Changing a nanobody against ribosome hibernation promoting factor

Our starting design is a nanobody of 121 residues with no reliably predicted way of sitting on its target, ribosome hibernation promoting factor from Planctomycetota. Every structure and every effect on binding discussed here is computed rather than measured.

The target, possibly one domain of the protein: MSALENITIVARHLEITEAIKNYALQKAQKIKKFFEWILQIQVTLDIDGDNSHRAEMIVSVSRGPAMVAVASNPDMYRSIDLVVDKIEAQLKKHKGKIQTKIVRRKKPSTTETEGLESGAGA

The starting nanobody: QVQLVESGGGLVQAGGSLRLSCAASGFTGEVWRMEWYRQAPGKEREGVASIIRDGHGTRYADSVKGRFTISRDNAKNTVYLQMNSLKPEDTAVYYCNVQAVYWRRPPENYWGQGTQVTVSA

Co-folded model of the target and the binder:
């Protein structure tokens, strides 16, 4: 499976420039590279009905439910940045939660678990 | 197997109200977007209203703003369209569309078979 081939940019109710499409693609590619367990990313670019641009992201991962986010802004580039930030926050939270819960609930069977947040408050 | 069950269509006088429902079942994923479309005879299908999970991101066609309200019940995977102050030009077959989000595969869209709404002068 190619990490580069599983990113889809969809436009709804508007025409997007190649520049905007490539910007969304570039941002999605960086996320996919950073989180290797991402399987697919769909970015939907739309109009929010009051002169506002909407960006939605749906991110499919190898473990757990898909992650979704939406952001709106008068500037489509900013909407893309905002929705990417929201997805990154969810991905980081999910990774930390899985690592913490697996270490505490299942026997420590993995080597090189760094003990991040082990025993720390919730 | 995914099923979409639409209901609530019928004949109503101008100025009246109807409430459409579309219940979605049989998903192994999560319903992300639910929309209503309509198609009048001899016309192209047009979007009417859209809602994404948790009520965020509602959208309405200009022709129905202020008269129609979309809502959803996530526990029942059901979308509603409350149609008030109906006009003869609202006469159409109304379709629901549901976008589901799945583990390990792309989102998919499903269409209902439609329900007729007829508004008499």
């Amino acid at each position: 499976m190619s990490a580069l081939e599983n990113i889809t940019i969809v436009a709804r109710h508007l025409e997007i420039t190649e520049a905007i499409k490539n910007y969304a693609l570039q941002k999605a590619q960086k996320i996919k590279k950073f989180f290797e367990w991402i399987l697919q990313i769909q970015v939907t670019l739309d109009i929010d009905g009051d002169n506002s641009h909407r960006a939605e992201m749906i991110v499919s991962v190898s473990r757990g439910p898909a992650m979704v986010a939406v952001a709106s802004n008068p500037d489509m580039y900013r909407s893309i940045d905002l929705v990417v930030d929201k997805i990154e926050a969810q991905l980081k939270k999910h990774k930390g939660k899985i690592q913490t819960k697996i270490v505490r609930r299942k026997k420590p069977s993995t080597t090189e678990t760094e003990g991040l947040e082990s025993g720390a408050g919730a | 197997q995914v099923q979409l069950v639409e209901s609530g269509g019928g004949l109503v006088q101008a100025g009246g109200s109807l409430r459409l429902s579309c219940a979605a079942s049989g998903f192994t994923g999560e319903v992300w977007r639910m929309e209503w479309y309509r198609q009048a005879p001899g016309k192209e299908r047009e979007g009417v209203a859209s809602i994404i999970r948790d009520g965020h991101g509602t959208r309405y066609a200009d022709s129905v703003k202020g008269r129609f309200t979309i809502s959803r019940d996530n526990a029942k995977n059901t979308v509603y369209l409350q149609m008030n102050s109906l006009k003869p030009e609202d006469t159409a077959v109304y379709y629901c569309n549901v976008q589901a989000v799945y583990w390990r595969r792309p989102p998919e869209n499903y269409w209902g078979q439609g329900t007729q709404v007829t508004v008499s002068a």

Numbering runs sequentially along each chain, without an antibody scheme. All changes are in the binder, and each variant is made from and compared with the best design so far, the parent.

What would you expect R104M + P106F to do to binding, if anything? Both positions lie in CDR3, with no contacts we can assign. Probably weaken it, says the prediction. The new side chains offer hydrophobic surface, but the binder's placement remains uncertain, so no contact explains the loss.

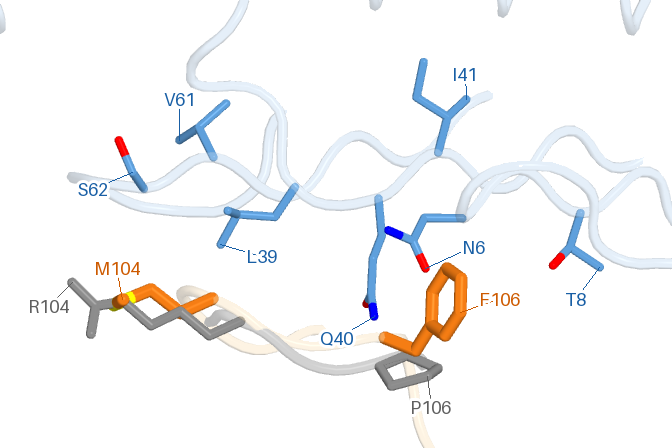
R104M + P106F with target L39, Q40, V61 and S62, showing old side chains in gray, new ones in orange and target residues in blue. The close-ups each come from a single predicted structure, whose polar contacts are dashed; the description keeps to bonds found in a majority of the models.

Up, down or flat: where does binding go with R53Y + V101A, in CDR2 and CDR3? Predicted binding goes down. An aromatic ring replaces a charge and a small hydrophobic side chain shrinks, but we still have no dependable interface to inspect.

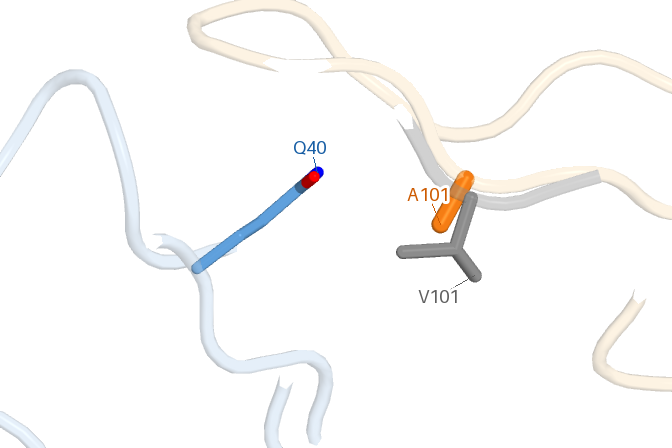
V101A with target Q40, the old binder laid onto the new pose.

Is it correct to say that R53Q + R105S, trading an arginine in each of those loops for a neutral polar residue, outperforms the parent? No, it is predicted to underperform. The pose stays unsettled, and either change could be responsible.

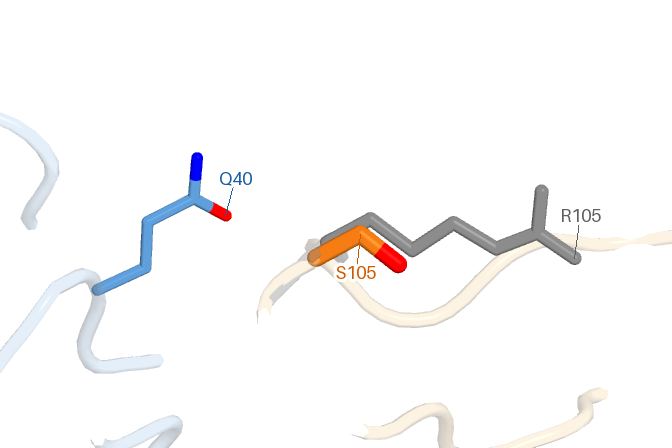
R105S with target Q40.

What do you expect from P107Y alone, in CDR3? The prediction is weaker binding. Proline restricts the backbone, so replacing it may loosen the loop, though without a trustworthy pose that is only a guess.

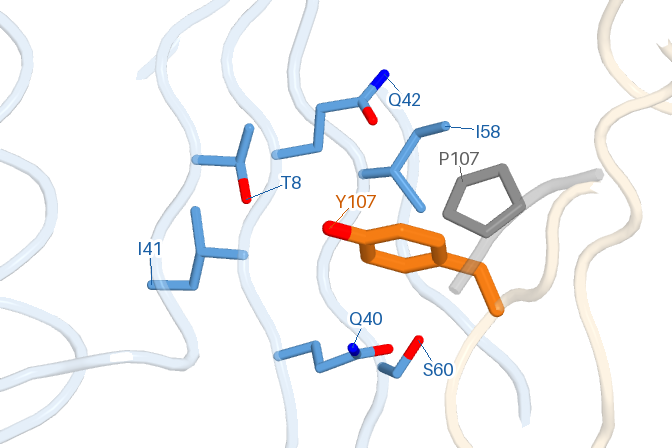
P107Y with target Q40, Q42, I58 and S60.

Does Q99M + P106Y, both in CDR3, send binding up or down, or leave it flat? About flat, as computed. The binder still finds no definite seat, and we cannot tell whether both changes are harmless or their effects cancel.

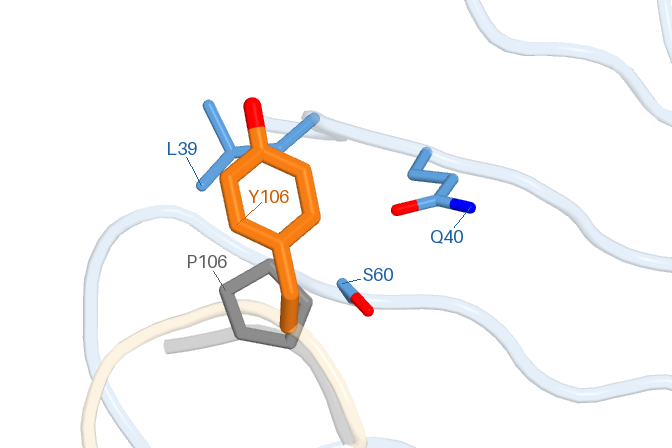
P106Y with target L39, Q40 and S60, the old binder laid onto the new pose.

Would you say that R53Q + P107D, removing a positive charge from CDR2 and adding a negative one to CDR3, beats the parent? It is predicted to fall short. Its position on the target is too doubtful to supply a reason.

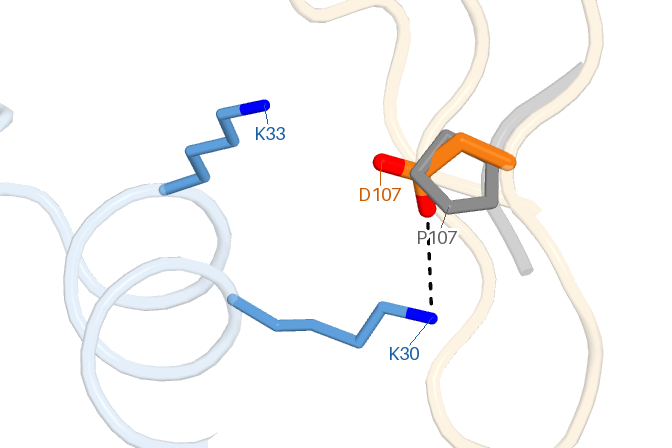
P107D with target K30 and K33, the old binder laid onto the new pose.

What might V101R + P107A do, bringing a charge into CDR3 and taking a proline out? It weakens modelled binding, again with no settled pose. Every variant replacing binder P107 has fared worse, which suggests that this proline is useful.

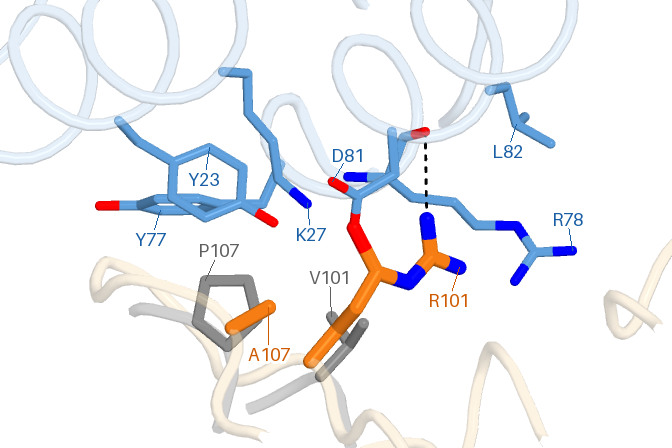
V101R + P107A with target Y23, K27, Y77, R78 and D81, the old binder laid onto the new pose.

Up, down or flat for I52V + R53L, which shortens one CDR2 side chain and makes its neighbour hydrophobic? Down, in the prediction. There are no reliable contacts before or after to tell us why.

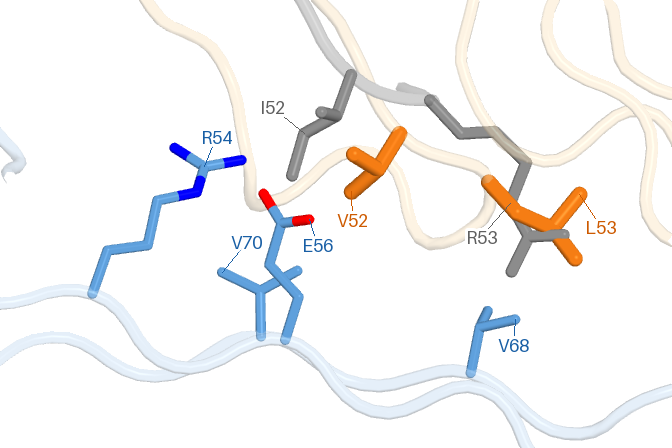
I52V + R53L with target R54, E56, V68 and V70.

Does Y102L, replacing a CDR3 tyrosine that has no assignable partner, outperform the parent? Yes, by a large predicted margin, and it becomes the parent. The binder now takes a definite pose against the target's strands and an adjoining loop. Yet L102 only grazes target S60 and A66, hardly enough to explain the gain. Perhaps the bulkier tyrosine obstructs this pose or favors another loop shape.

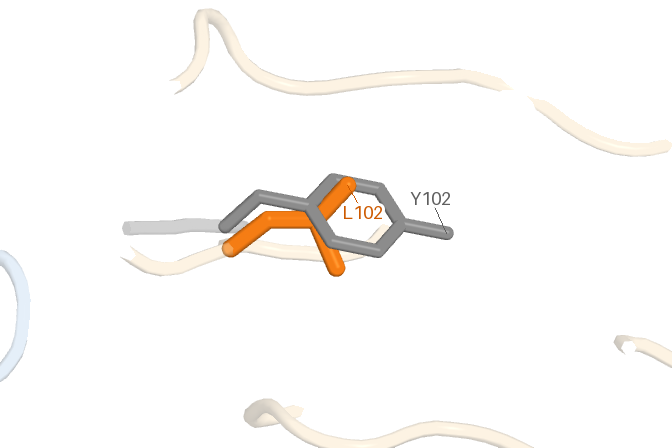
Y102L, with no target residue close enough to be drawn.

What would you expect of I52T + R104H? Binder I52 rests against target R54 and E56, while binder R104 lies against target L39 and S62 and hydrogen-bonds to the latter's backbone. Predicted binding weakens greatly, and the pose becomes uncertain again. Threonine may offer too little hydrophobic surface, or histidine too little reach, but the pair does not separate these possibilities.

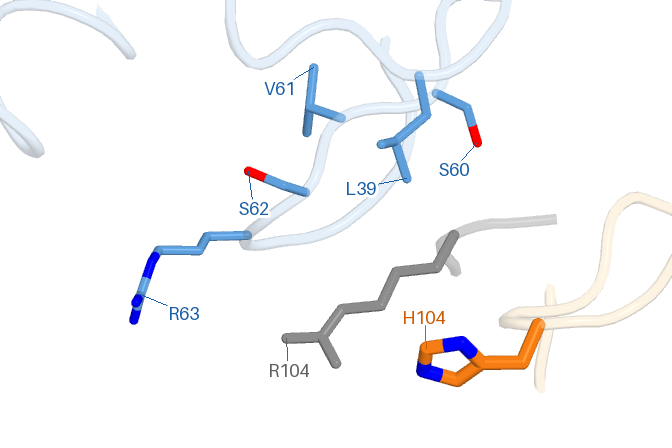
R104H with target L39, S62 and R63, the variant laid onto the parent's pose.

Binder W103, in CDR3, lies against target G64 and P65. Is W103N up, down or flat? Computed binding is down. Asparagine merely brushes G64 and loses P65. A broad ring can cover the exposed backbone of glycine and the ring of proline, and the small amide probably cannot replace that surface.

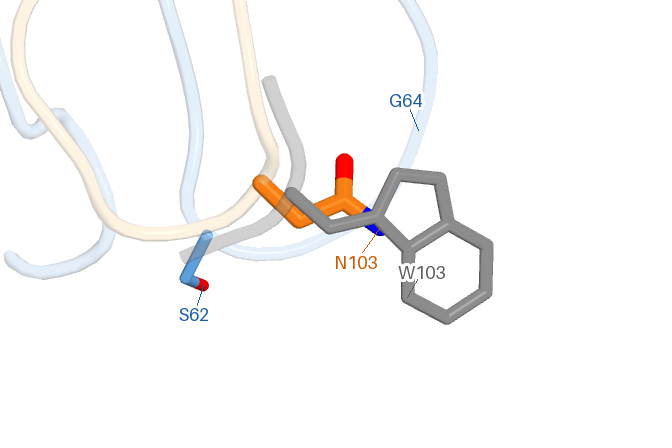
W103N with target S62 and G64, the old binder laid onto the new pose.

Is R104D + R105D an improvement on the parent? Binder R104 touches target L39 and S62, and binder R105 makes a backbone hydrogen bond to target S60. No, it is predicted to do far worse, with no dependable pose left. A backbone bond needs no particular side chain, but adjacent charge reversals may disturb the loop that presents it.

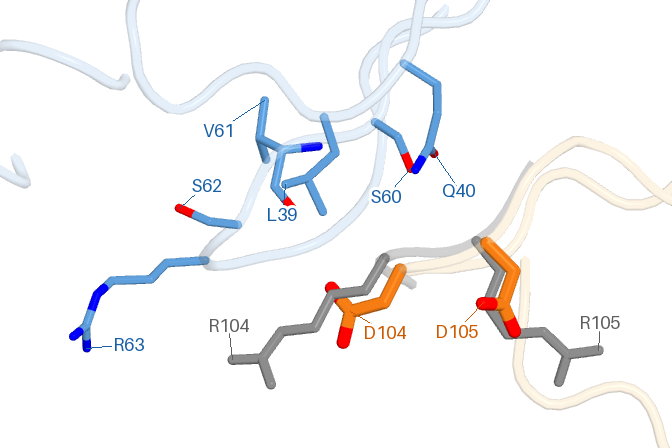
R104D + R105D with target L39, Q40, S60 and S62, the variant laid onto the parent's pose.

What should S50D + V101L do to binding? Binder S50, in CDR2, scarcely reaches target R12, and binder V101 sits against target I58 and V68. The prediction is stronger binding, and both changes are carried forward. The new aspartate forms salt bridges with target R12 and R54, although it also approaches the like charge of target D46. Leucine keeps valine's hydrophobic partners. Charge pairing, fuller packing or both could account for the gain.

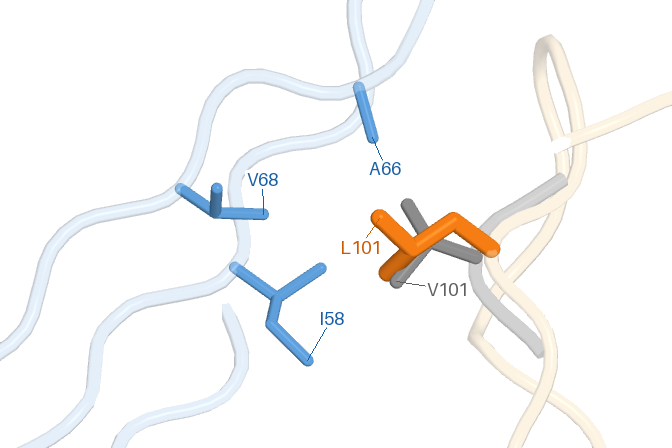
V101L with target I58, A66 and V68.

Up, down or flat for I52S + R105T? In this parent, binder I52 touches target R54, E56 and V70, and binder R105 retains its backbone bond to target S60. Sharply down, by prediction, and the binder loses its definite placement. This echoes the threonine variant at position 52, suggesting that a small polar residue is a poor fit there, although neither is tested alone.

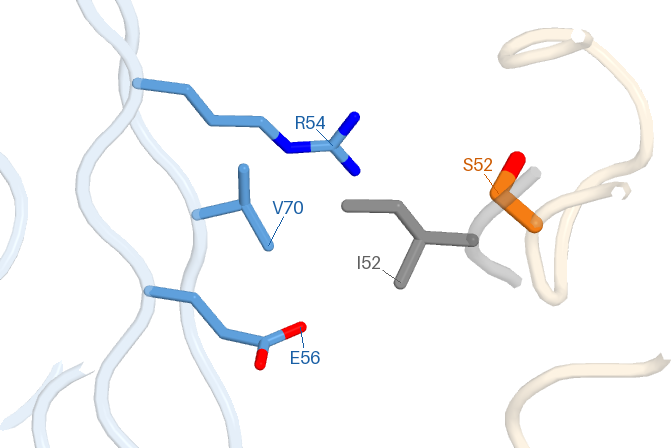
I52S with target R54, E56 and V70.

Does I52L + R104G outperform the parent? Binder I52 has those same partners, and binder R104 touches target L39 and bonds to the backbone of target S62. No, predicted performance is on par, and the parent stays. Leucine still meets target R54 and E56 but loses V70, while glycine only skims L39. The arginine therefore looks dispensable, and a sizeable hydrophobic residue at 52 may suffice to cover the carbon stems of its charged partners.

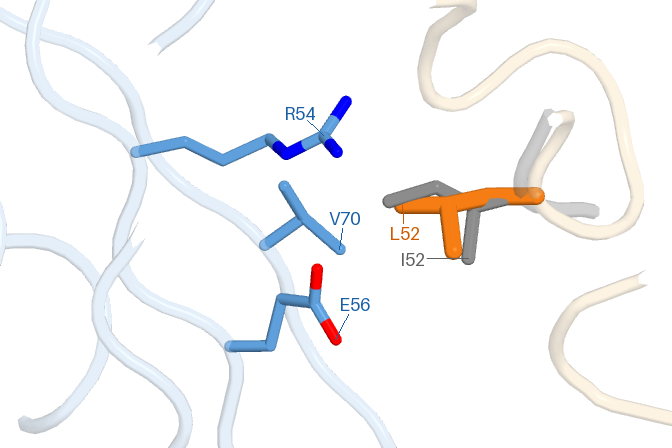
I52L with target R54, E56 and V70.

What do you expect from A100I + R104N? Binder A100, in CDR3, has no consistent target contact, and R104 meets target L39 and S62 as before. Modelled binding strengthens, making this the parent. I100 also lacks a steady partner. N104 nestles against target S62 and makes hydrogen bonds to the backbone of target G64, including one from its own backbone. The short amide may suit this target loop, but isoleucine could also help by shaping CDR3.

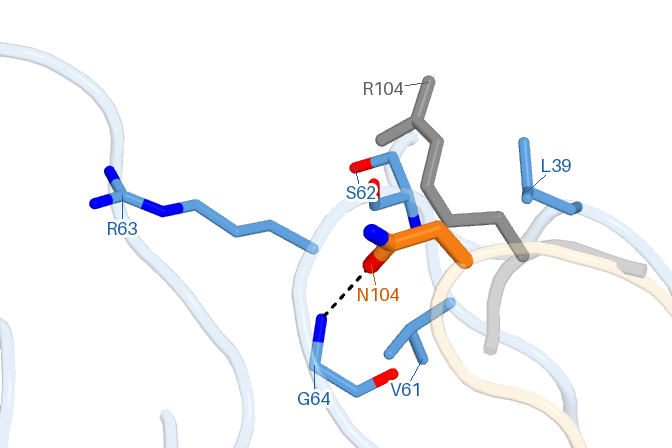
R104N with target L39, S62, R63 and G64.

Up, down or flat for W103D + P106R? Binder W103 covers target G64 and P65, and binder P106 leans on target Q40. Predicted binding is far down. D103 has no lasting contact, and R106 hardly reaches target S60. Elsewhere, binder L101 loses target V68, and binder N104 loses its packing with target S62 and its backbone-to-backbone bond with G64. Binder D62 also comes near the like charge of target D50. Removing both rings probably shifts the loop, spreading the damage.

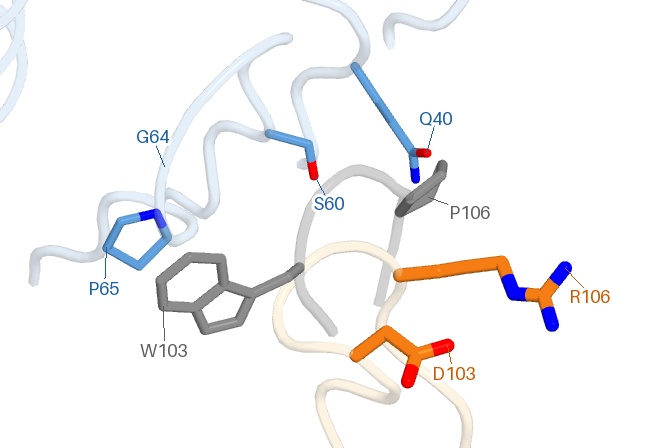
W103D + P106R with target Q40, S60, G64 and P65.

The best design overall carries S50D + A100I + V101L + Y102L + R104N. It is predicted to bind far better than the start, with moderate confidence in its interface.

Its sequence: QVQLVESGGGLVQAGGSLRLSCAASGFTGEVWRMEWYRQAPGKEREGVADIIRDGHGTRYADSVKGRFTISRDNAKNTVYLQMNSLKPEDTAVYYCNVQILLWNRPPENYWGQGTQVTVSA

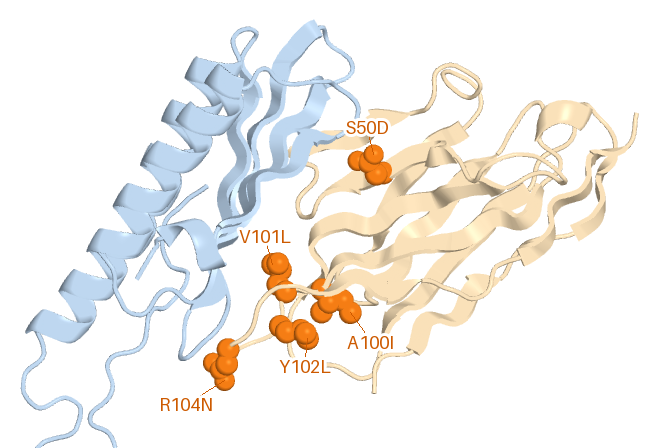
The whole final complex, with the target pale blue, the binder pale orange and side chains that differ from the start as orange spheres.

So what does this target want? On its strands, the predictions favor hydrophobic cover bordered by complementary charges. Binder W32, in CDR1, covers target E56, I58, V68 and V70 and hydrogen-bonds to E56. Binder L101 meets target I58, A66 and V68, with binder P107 also on I58 and binder H56 on V70. Binder R59 rests on target H13 and I47. Binder E35 and D50 pair with target R12, and binder R33 with target E56, though D50 and R33 also have like charges nearby. Binder positions 32, 33, 35, 56 and 59 are never varied, so their roles rest on the modelled structure alone.

Around the target's loop, the predictions favor a broad aromatic side chain at binder position 103, leucine over tyrosine at 102, and hydrogen bonds to the target backbone from asparagine at 104, tested together with isoleucine at 100. They also favor keeping isoleucine or leucine at binder position 52 and proline at 107. They argue against small polar residues at 52 or 103, acidic replacements in CDR3 and giving up R105, with the caution that most of this evidence comes from paired changes.